The target is a hemerythrin-like domain-containing protein from Nitrospirota, or possibly one domain of it.

Target sequence: MARAAGFVSTVFEMLKEDHDKVKKLFEDFESAEGRERGEIAKTAIQELEIHADLEERLIYPAIRAEVDAADMMNEAIEEHHLVHVLIAELKKLKPGDEKFQAKFSVLSELVKHHIEEEEGEMFPKAEECDIDWESLEASVMKRKETLLAKASGRKTGTRPSRKTIR

Starting binder sequence: MNEEKKEFFKLRYKAYRKLIREAIKYMYNGDDPESLRRVAKRLKKLRNATDPEEIKEIVDEVDS

Predicted complex (target, then binder):
Amino acid sequence: MARAAGFVSTVFEMLKEDHDKVKKLFEDFESAEGRERGEIAKTAIQELEIHADLEERLIYPAIRAEVDAADMMNEAIEEHHLVHVLIAELKKLKPGDEKFQAKFSVLSELVKHHIEEEEGEMFPKAEECDIDWESLEASVMKRKETLLAKASGRKTGTRPSRKTIR
Amino acid sequence: MNEEKKEFFKLRYKAYRKLIREAIKYMYNGDDPESLRRVAKRLKKLRNATDPEEIKEIVDEVDS
């Protein structure tokens, strides 16, 4: 599909597939009960953390370098920050807690809005720019493999736990 | 995208940010699940809005 176009549609097709996965998980959460809800939410959070990392580390810097749309990029980054805040709060709660369910609902609407802004405005604008899509795709695929391997149960954290200010 | 659509999306984004600030406020002032559920409902209504008057109605509900 995107072979002849220098990988433009392949990179964004990968991201849209991640978006579709997360939206499906939000739907599944609404339909599920009990322990299944908790497992769905855990999967959704993991998908969001991996997806956000790819965008923050690789996608957004590439777009910002080529697109004169600082307001749009700043808005997207702030939305990612809010996603991270909500995820951190959710991790402190049991899935059956009313507070968990309320926060997950806010998270799902935040993410759906964010996806609409990306697919409806950011990605089309980026497709008009002279971005090195082949290099970006390679980097995204490599980092995604690394993040998925870490999520499969490997811990690489620092011991003892220290807060690092940066 | 034409100018009318750009104005609509700017208005929607401003309303969106107001609702998110509301959610953060509730999380840090009592962490009331009912208040957060109301914000989530309004965010959903905002995402489905199709004209500026719907957005204004949602914003007015927050201020009331």

Every structure here is predicted, and every statement about binding is computed from those structures rather than measured.

## Variant 1: Y13K and A23V

Following Y13K and A23V, the target is predicted to be bound better than by the starting design. Both edits lie in the binder's first helix. Tyr13 rests against the target's Glu75, whereas Lys13 forms salt bridges with its Glu117 and Glu121, and the binder's Arg17 now pairs with Glu75. Ala23 only grazes the target's Val106, while the larger valine packs against both Val106 and Leu82. Charge pairing and fuller hydrophobic packing could each contribute. Both edits are kept, and this variant becomes the template for further changes.

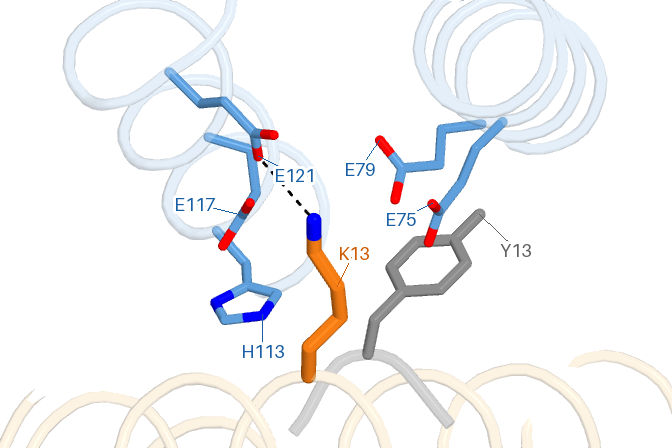
Y13K near the target's Glu75, Glu117 and Glu121, with the old side chain in gray, the new one in orange and target residues in blue. Throughout, dashed lines are the polar contacts of just the one model drawn; the text counts only contacts that most of the models share.

## Variant 2: K44E

With K44E present, the binder's predicted hold on the target stays about the same. Lys44, in the second helix, lies against the target's Glu109 without forming a salt bridge. Glutamate keeps that contact but brings two negative charges close together. The tolerance for this reversal suggests that charge matters little here. The template is unchanged.

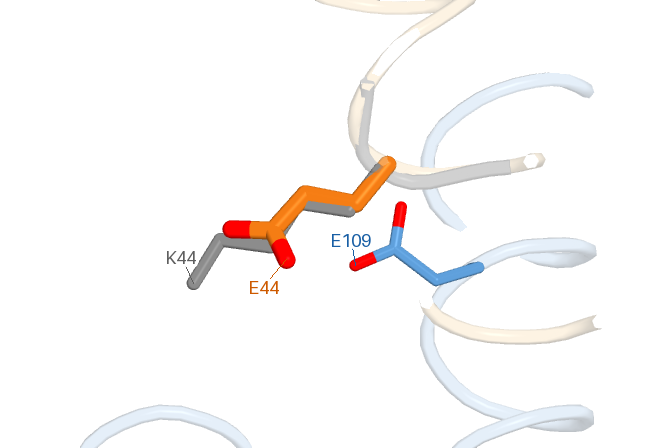
K44E beside the target's Glu109.

## Variant 3: G30D and P33A

The variant carrying G30D and P33A is expected to keep roughly the template's affinity. Gly30, in the loop between the binder's helices, only brushes the target's Lys99, and Asp30 finds no stable partner. Ala33, at the start of the second helix, meets the target's Glu98 and Lys99 as proline does. The binder's Asp31 stops packing against Lys99, apparently at little cost. Neither edit is kept.

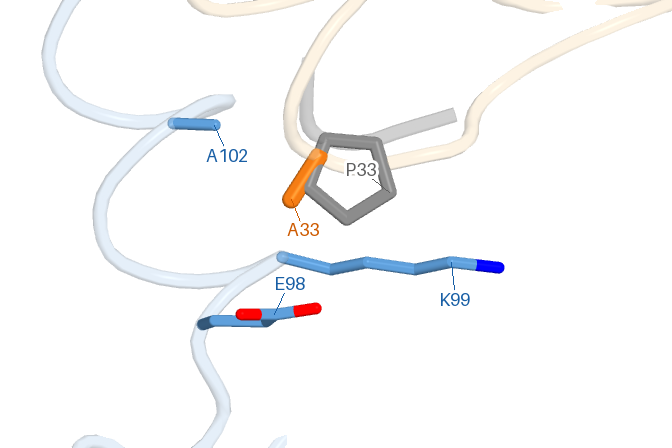
P33A with the target's Glu98, Lys99 and Ala102.

## Variant 4: R12F and D31Y

After R12F and D31Y, modelled binding is far worse than the template's. In the first helix, Arg12 gives up a salt bridge with the target's Glu116, and the phenylalanine settles against His113. In the loop, Tyr31 still touches the target's Lys99 and Lys103 and removes the aspartate's like-charge approach to Glu89, but it cannot form the salt bridge with Lys103. Aromatic contact seems a poor substitute for these ion pairs, although either edit could dominate. The template stays.

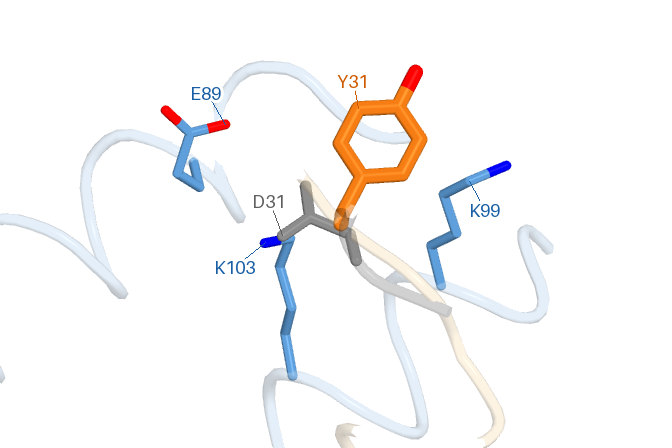
D31Y among the target's Glu89, Lys99 and Lys103.

## Variant 5: P33F and R47Q

When P33F and R47Q are present, the predicted hold loosens sharply. Phe33 retains proline's contacts with the target's Glu98 and Lys99, but the binder's Leu36 and Arg37 both lose touch with Ala102, perhaps displaced by the bulky ring. Farther along the second helix, Arg47 pairs with the target's Glu109 and lies against Glu116 and the like-charged Lys112. Glutamine replaces all this with a hydrogen bond to Glu116. Both ends of the helix lose contact, so the cost cannot be assigned to one edit. Both are discarded.

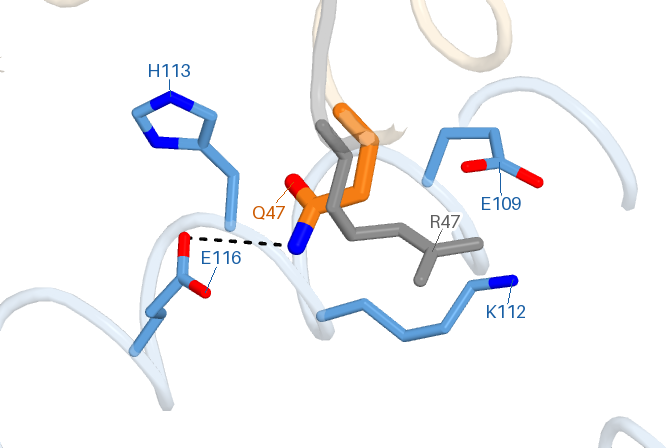
R47Q near the target's Glu109, Lys112 and Glu116.

## Variant 6: Y16N and A40T

The Y16N and A40T variant is predicted to lose affinity. Tyr16, in the first helix, spans the target's Glu79, Leu110 and His113, while the small, polar asparagine reaches only His113, to which it hydrogen bonds. In the second helix, Thr40 keeps alanine's contact with the target's Ser105 but loses Val106, and the binder's Arg37 leaves Ala102. Both edits add polar groups beside hydrophobic surface, which may explain the decline. Neither is carried forward.

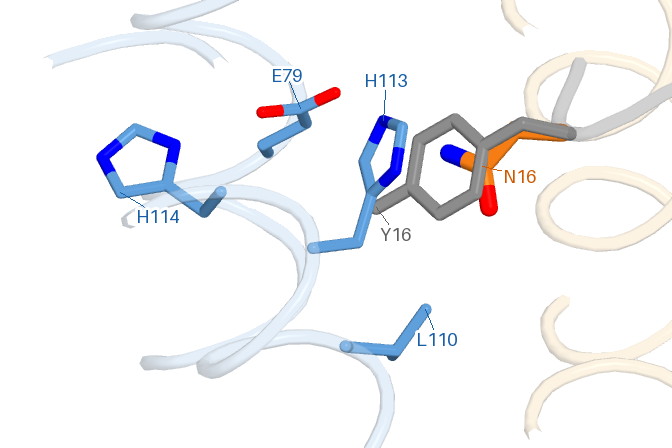
Y16N with the target's Glu79, Leu110 and His113.

## Variant 7: P33A

Following P33A alone, the target is expected to be bound about as well as by the template. Alanine stays against the target's Glu98 but no longer reaches Lys99, whose contact with the binder's Asp31 shifts from packing to a salt bridge. As variant 3 also suggests, the proline ring seems dispensable when its replacement is small and nonpolar. The template keeps Pro33.

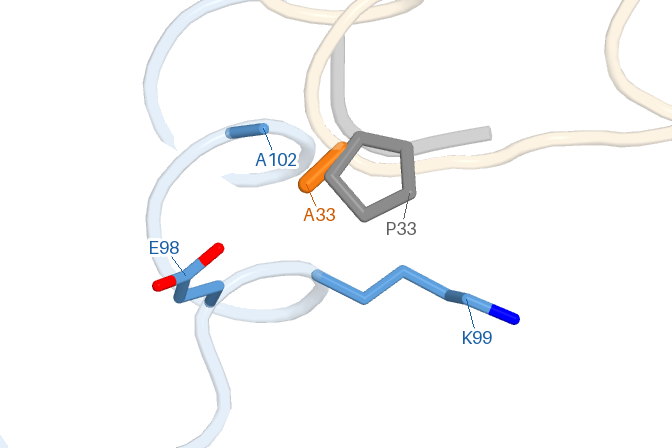
P33A beside the target's Glu98 and Lys99.

## Variant 8: Y16F and L43W

With Y16F and L43W in place, the computed hold becomes much weaker. Phe16 keeps the target's Leu110 and His113 but, lacking the hydroxyl, loses Glu79. In the second helix, Leu43 packs against the target's Glu109, and tryptophan extends to Val106 and Leu110 as well. Meanwhile the binder's Ile20 loses its own contact with Leu110. The large indole may be crowding the interface, though its effect is not separated from that of Y16F. Touching more residues need not mean a better fit. Both edits are dropped.

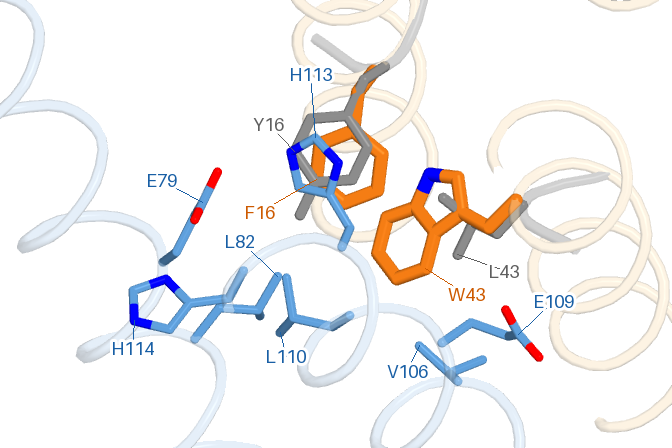
Y16F and L43W around the target's Glu79, Val106, Glu109, Leu110 and His113.

## Variant 9: R12L and I20R

The variant with R12L and I20R roughly matches the template's predicted affinity. Leu12 loses the salt bridge to the target's Glu116 and makes no lasting contact. In the middle of the first helix, Ile20 packs on the target's Leu82 and Leu110. Arginine gives up Leu110, keeps Leu82 and forms salt bridges with Glu75 and Glu79, a combination suited to its long hydrocarbon stem and charged tip. Gains may offset losses here, but Arg12 is evidently not essential in this setting. The template is retained.

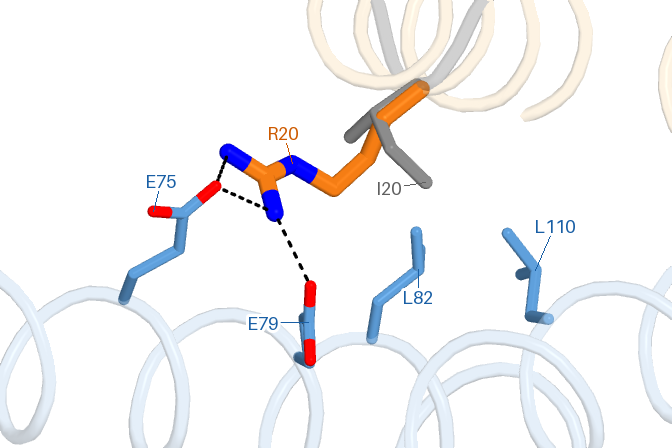
I20R among the target's Glu75, Glu79, Leu82 and Leu110.

## Variant 10: L36F

After L36F, predicted binding is about level with the template's. Leu36, early in the second helix, covers the target's Ala102 and Val106, and phenylalanine covers these along with Lys103. This patch appears to accept either hydrophobic side chain without rewarding the extra size. Leu36 stays.

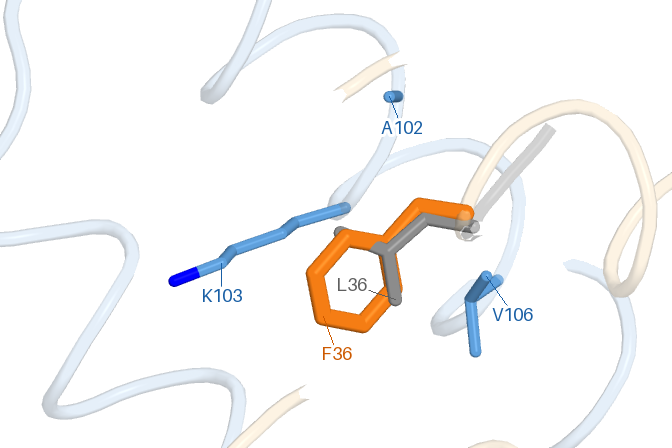
L36F against the target's Ala102, Lys103 and Val106.

## Variant 11: K13L and L36F

When K13L accompanies L36F, the binder's modelled hold loosens. Phe36 makes the same contacts as in variant 10, where it has little effect, so K13L is the likely cause. Leucine cannot form lysine's salt bridges with the target's Glu117 and Glu121, and it only skims Glu75. The comparison supports a positive charge at position 13, facing this acidic region. Neither edit is kept.

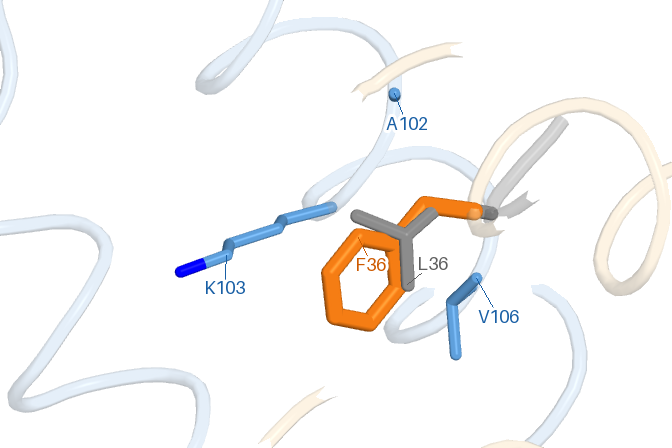
L36F with the target's Ala102, Lys103 and Val106.

## Variant 12: Y16M and M27L

The Y16M and M27L variant is expected to bind about as tightly as the template. Met16 keeps the target's His113 while giving up tyrosine's contacts with Glu79 and Leu110. Near the end of the first helix, Leu27 sits on the target's Leu86 just as methionine does, and the binder's Asp31 gains a salt bridge with Lys99. Tyrosine's wider reach therefore seems unnecessary, and Leu86 appears to accept either nonpolar partner. The template does not change.

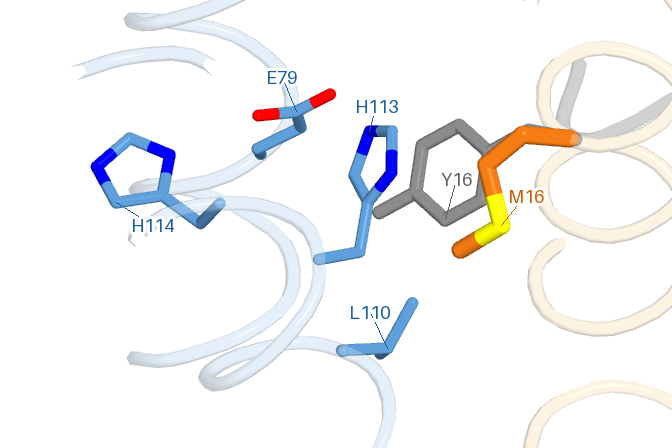
Y16M near the target's Glu79, Leu110 and His113.

## Variant 13: V23T and A40H

Following V23T and A40H, the target is predicted to be bound far less well. Threonine has valine's shape with a hydroxyl replacing a methyl group, yet Thr23 loses the target's Leu82 and scarcely meets Val106. His40 keeps the target's Ser105 but trades Val106 for Glu109, and the binder's Arg37 loses Ala102. New bonds from the binder's Asp31 to Lys99 do not compensate. Both edits uncover Val106, suggesting that this hydrophobic spot needs nonpolar neighbours. Both are set aside.

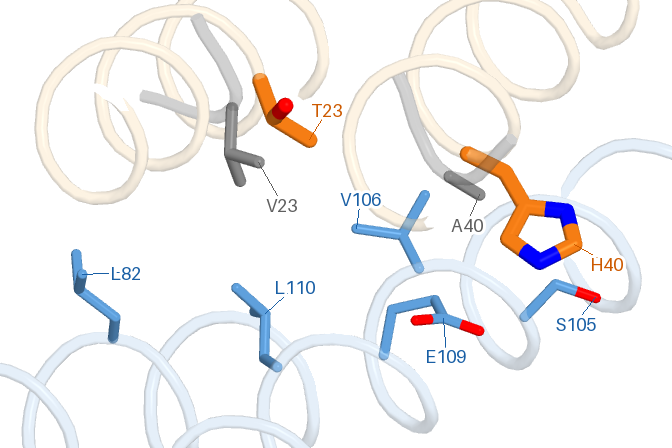
V23T and A40H around the target's Leu82, Ser105, Val106 and Glu109.

## Variant 14: G30L and L43A

With G30L and L43A, the predicted hold slackens greatly. Leu30 has no consistent target contact, and Ala43 barely reaches the target's Glu109, against which leucine packs. The binder's Lys13 and Arg17 gain packing on Glu117 and Glu75, respectively, without rescuing the result. Shortening residue 43 plausibly leaves a gap, though replacing the loop glycine could also strain the backbone. The template keeps both original residues.

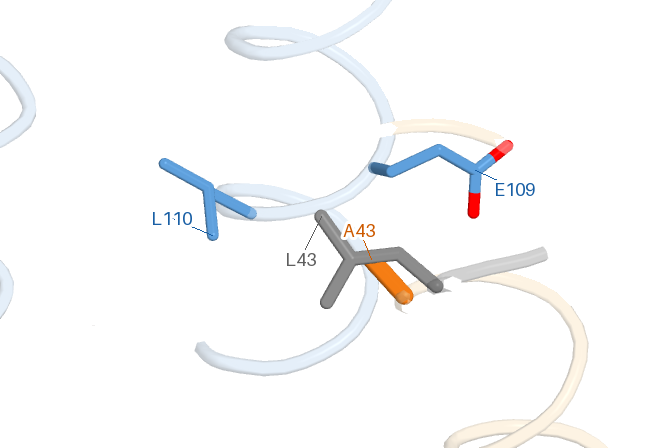
L43A beside the target's Glu109 and Leu110.

## Variant 15: P33N

The P33N variant has lower predicted affinity than the template. Asparagine touches the target's Glu98 and Lys99 just as proline does, so the contacts do not explain the loss. Since alanine is tolerated, one possibility is that the polar amide suits the start of this helix less well than a compact nonpolar group. Pro33 remains.

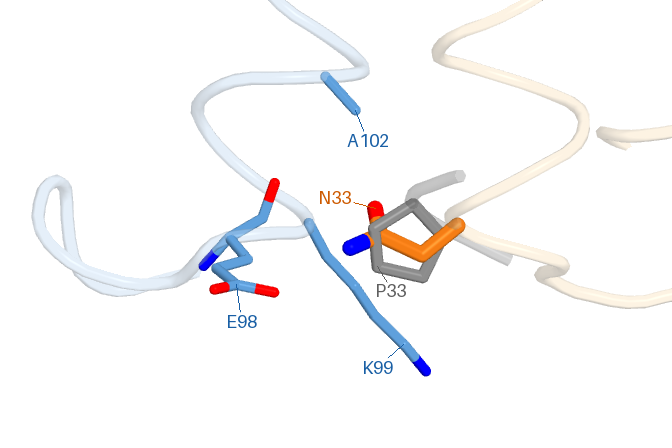
P33N next to the target's Glu98 and Lys99.

## Variant 16: Y16L

After Y16L, modelled binding is better than the template's. Leucine packs only against the target's His113, giving up Glu79 and Leu110, and the gains appear elsewhere. The binder's Leu43 now packs against His113 and makes a backbone hydrogen bond to it, while Gly30 makes one to the target's Lys99. Leucine may let the binder seat more closely. Size alone is not the explanation, because the methionine and asparagine variants also contact just His113 without improving, although each carries a second edit. Y16L joins Y13K and A23V in the template.

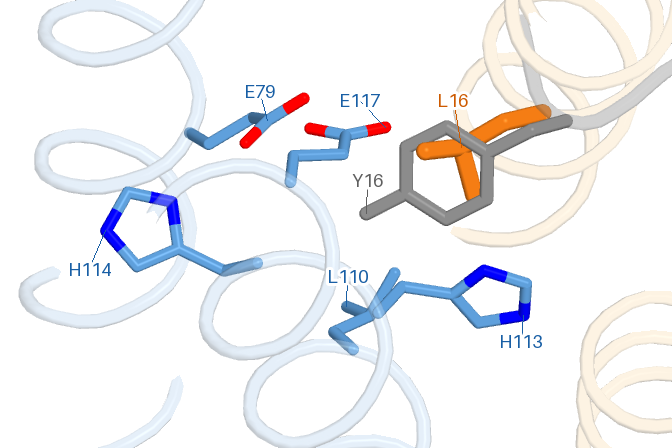
Y16L with the target's Glu79, Leu110 and His113.

## Variant 17: G30D and L43Q

With G30D and L43Q added, the computed hold is far looser than the new template's. Asp30 loses glycine's backbone hydrogen bond to the target's Lys99. Leu43, which now packs against the target's Glu109, Leu110 and His113, becomes a glutamine that lies on Val106 and Glu109 and hydrogen bonds to the Val106 backbone. Its contacts with Leu110 and His113 disappear. G30D is tolerated in variant 3, which points toward L43Q, but that earlier template lacks the Gly30 hydrogen bond. Neither edit is kept.

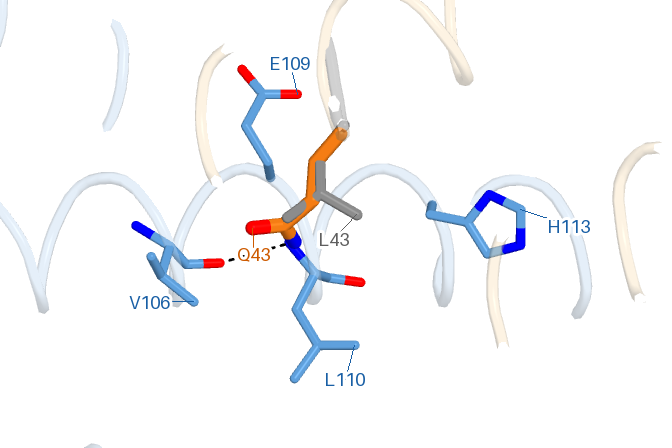
L43Q among the target's Val106, Glu109, Leu110 and His113.

## Variant 18: L43Q

The variant with L43Q alone is predicted to lose much of its affinity. Gln43 again bonds to the backbone of the target's Val106, and this time the backbone hydrogen bond to His113 survives. Packing against Leu110 and His113 is still lost. This edit is thus enough for a large decline, probably because a polar amide cannot replace leucine's nonpolar fit. The template keeps Leu43.

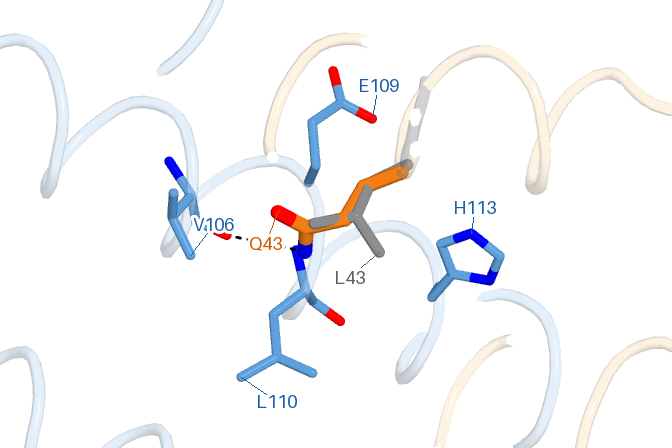
L43Q with the target's Val106, Glu109, Leu110 and His113.

## What the target wants from a binder

The best design is variant 16, which carries Y13K, A23V and Y16L. It has a confidently modelled interface and is predicted to bind far better than the starting design.

Final binder sequence: MNEEKKEFFKLRKKALRKLIREVIKYMYNGDDPESLRRVAKRLKKLRNATDPEEIKEIVDEVDS

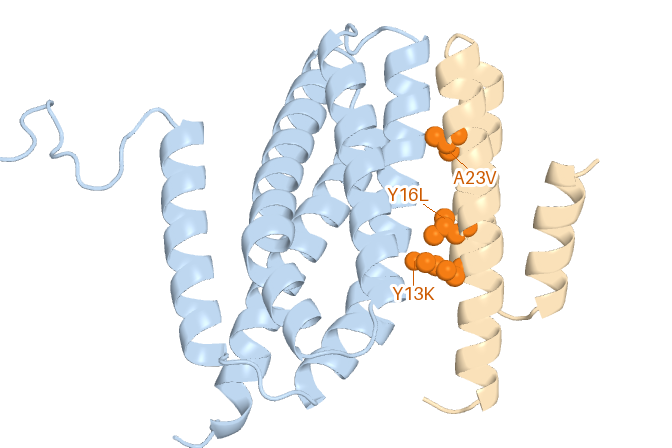
The final complex, with the target in pale blue, the binder in pale orange and the side chains that differ from the start as orange spheres.

The predictions favor a nonpolar centre with closely fitting side chains. The binder's Ile20, Val23, Met27, Leu36 and Ala40 cover the target's Leu82, Leu86, Ala102, Val106 and Leu110, while Leu16 and Leu43 meet at His113. Single edits give the clearest evidence, favoring leucine over tyrosine at 16 and over glutamine at 43. Variants with alanine or tryptophan at 43 also fare much worse, though each includes another edit.

Around this centre, the predictions favor complementary charges. Position 13 prefers lysine to leucine, and in the final model Lys13 joins Arg17 at the target's Glu75, so its acidic partner can vary. The binder's Asp31 pairs with Lys103 and its Arg47 with Glu109. Both seem worth keeping, although neither is tested alone. Gly30 supplies a backbone bond to the target's Lys99, and position 33 suits proline or alanine.

There appears to be room for phenylalanine at 36, leucine at 27, glutamate at 44 and, alongside R12L, arginine at 20. The predictions argue against polar residues at 43 or 33 and against removing the charge at 13. Less directly, they also disfavor polar or bulky replacements at 23 and 40 that uncover the target's Val106.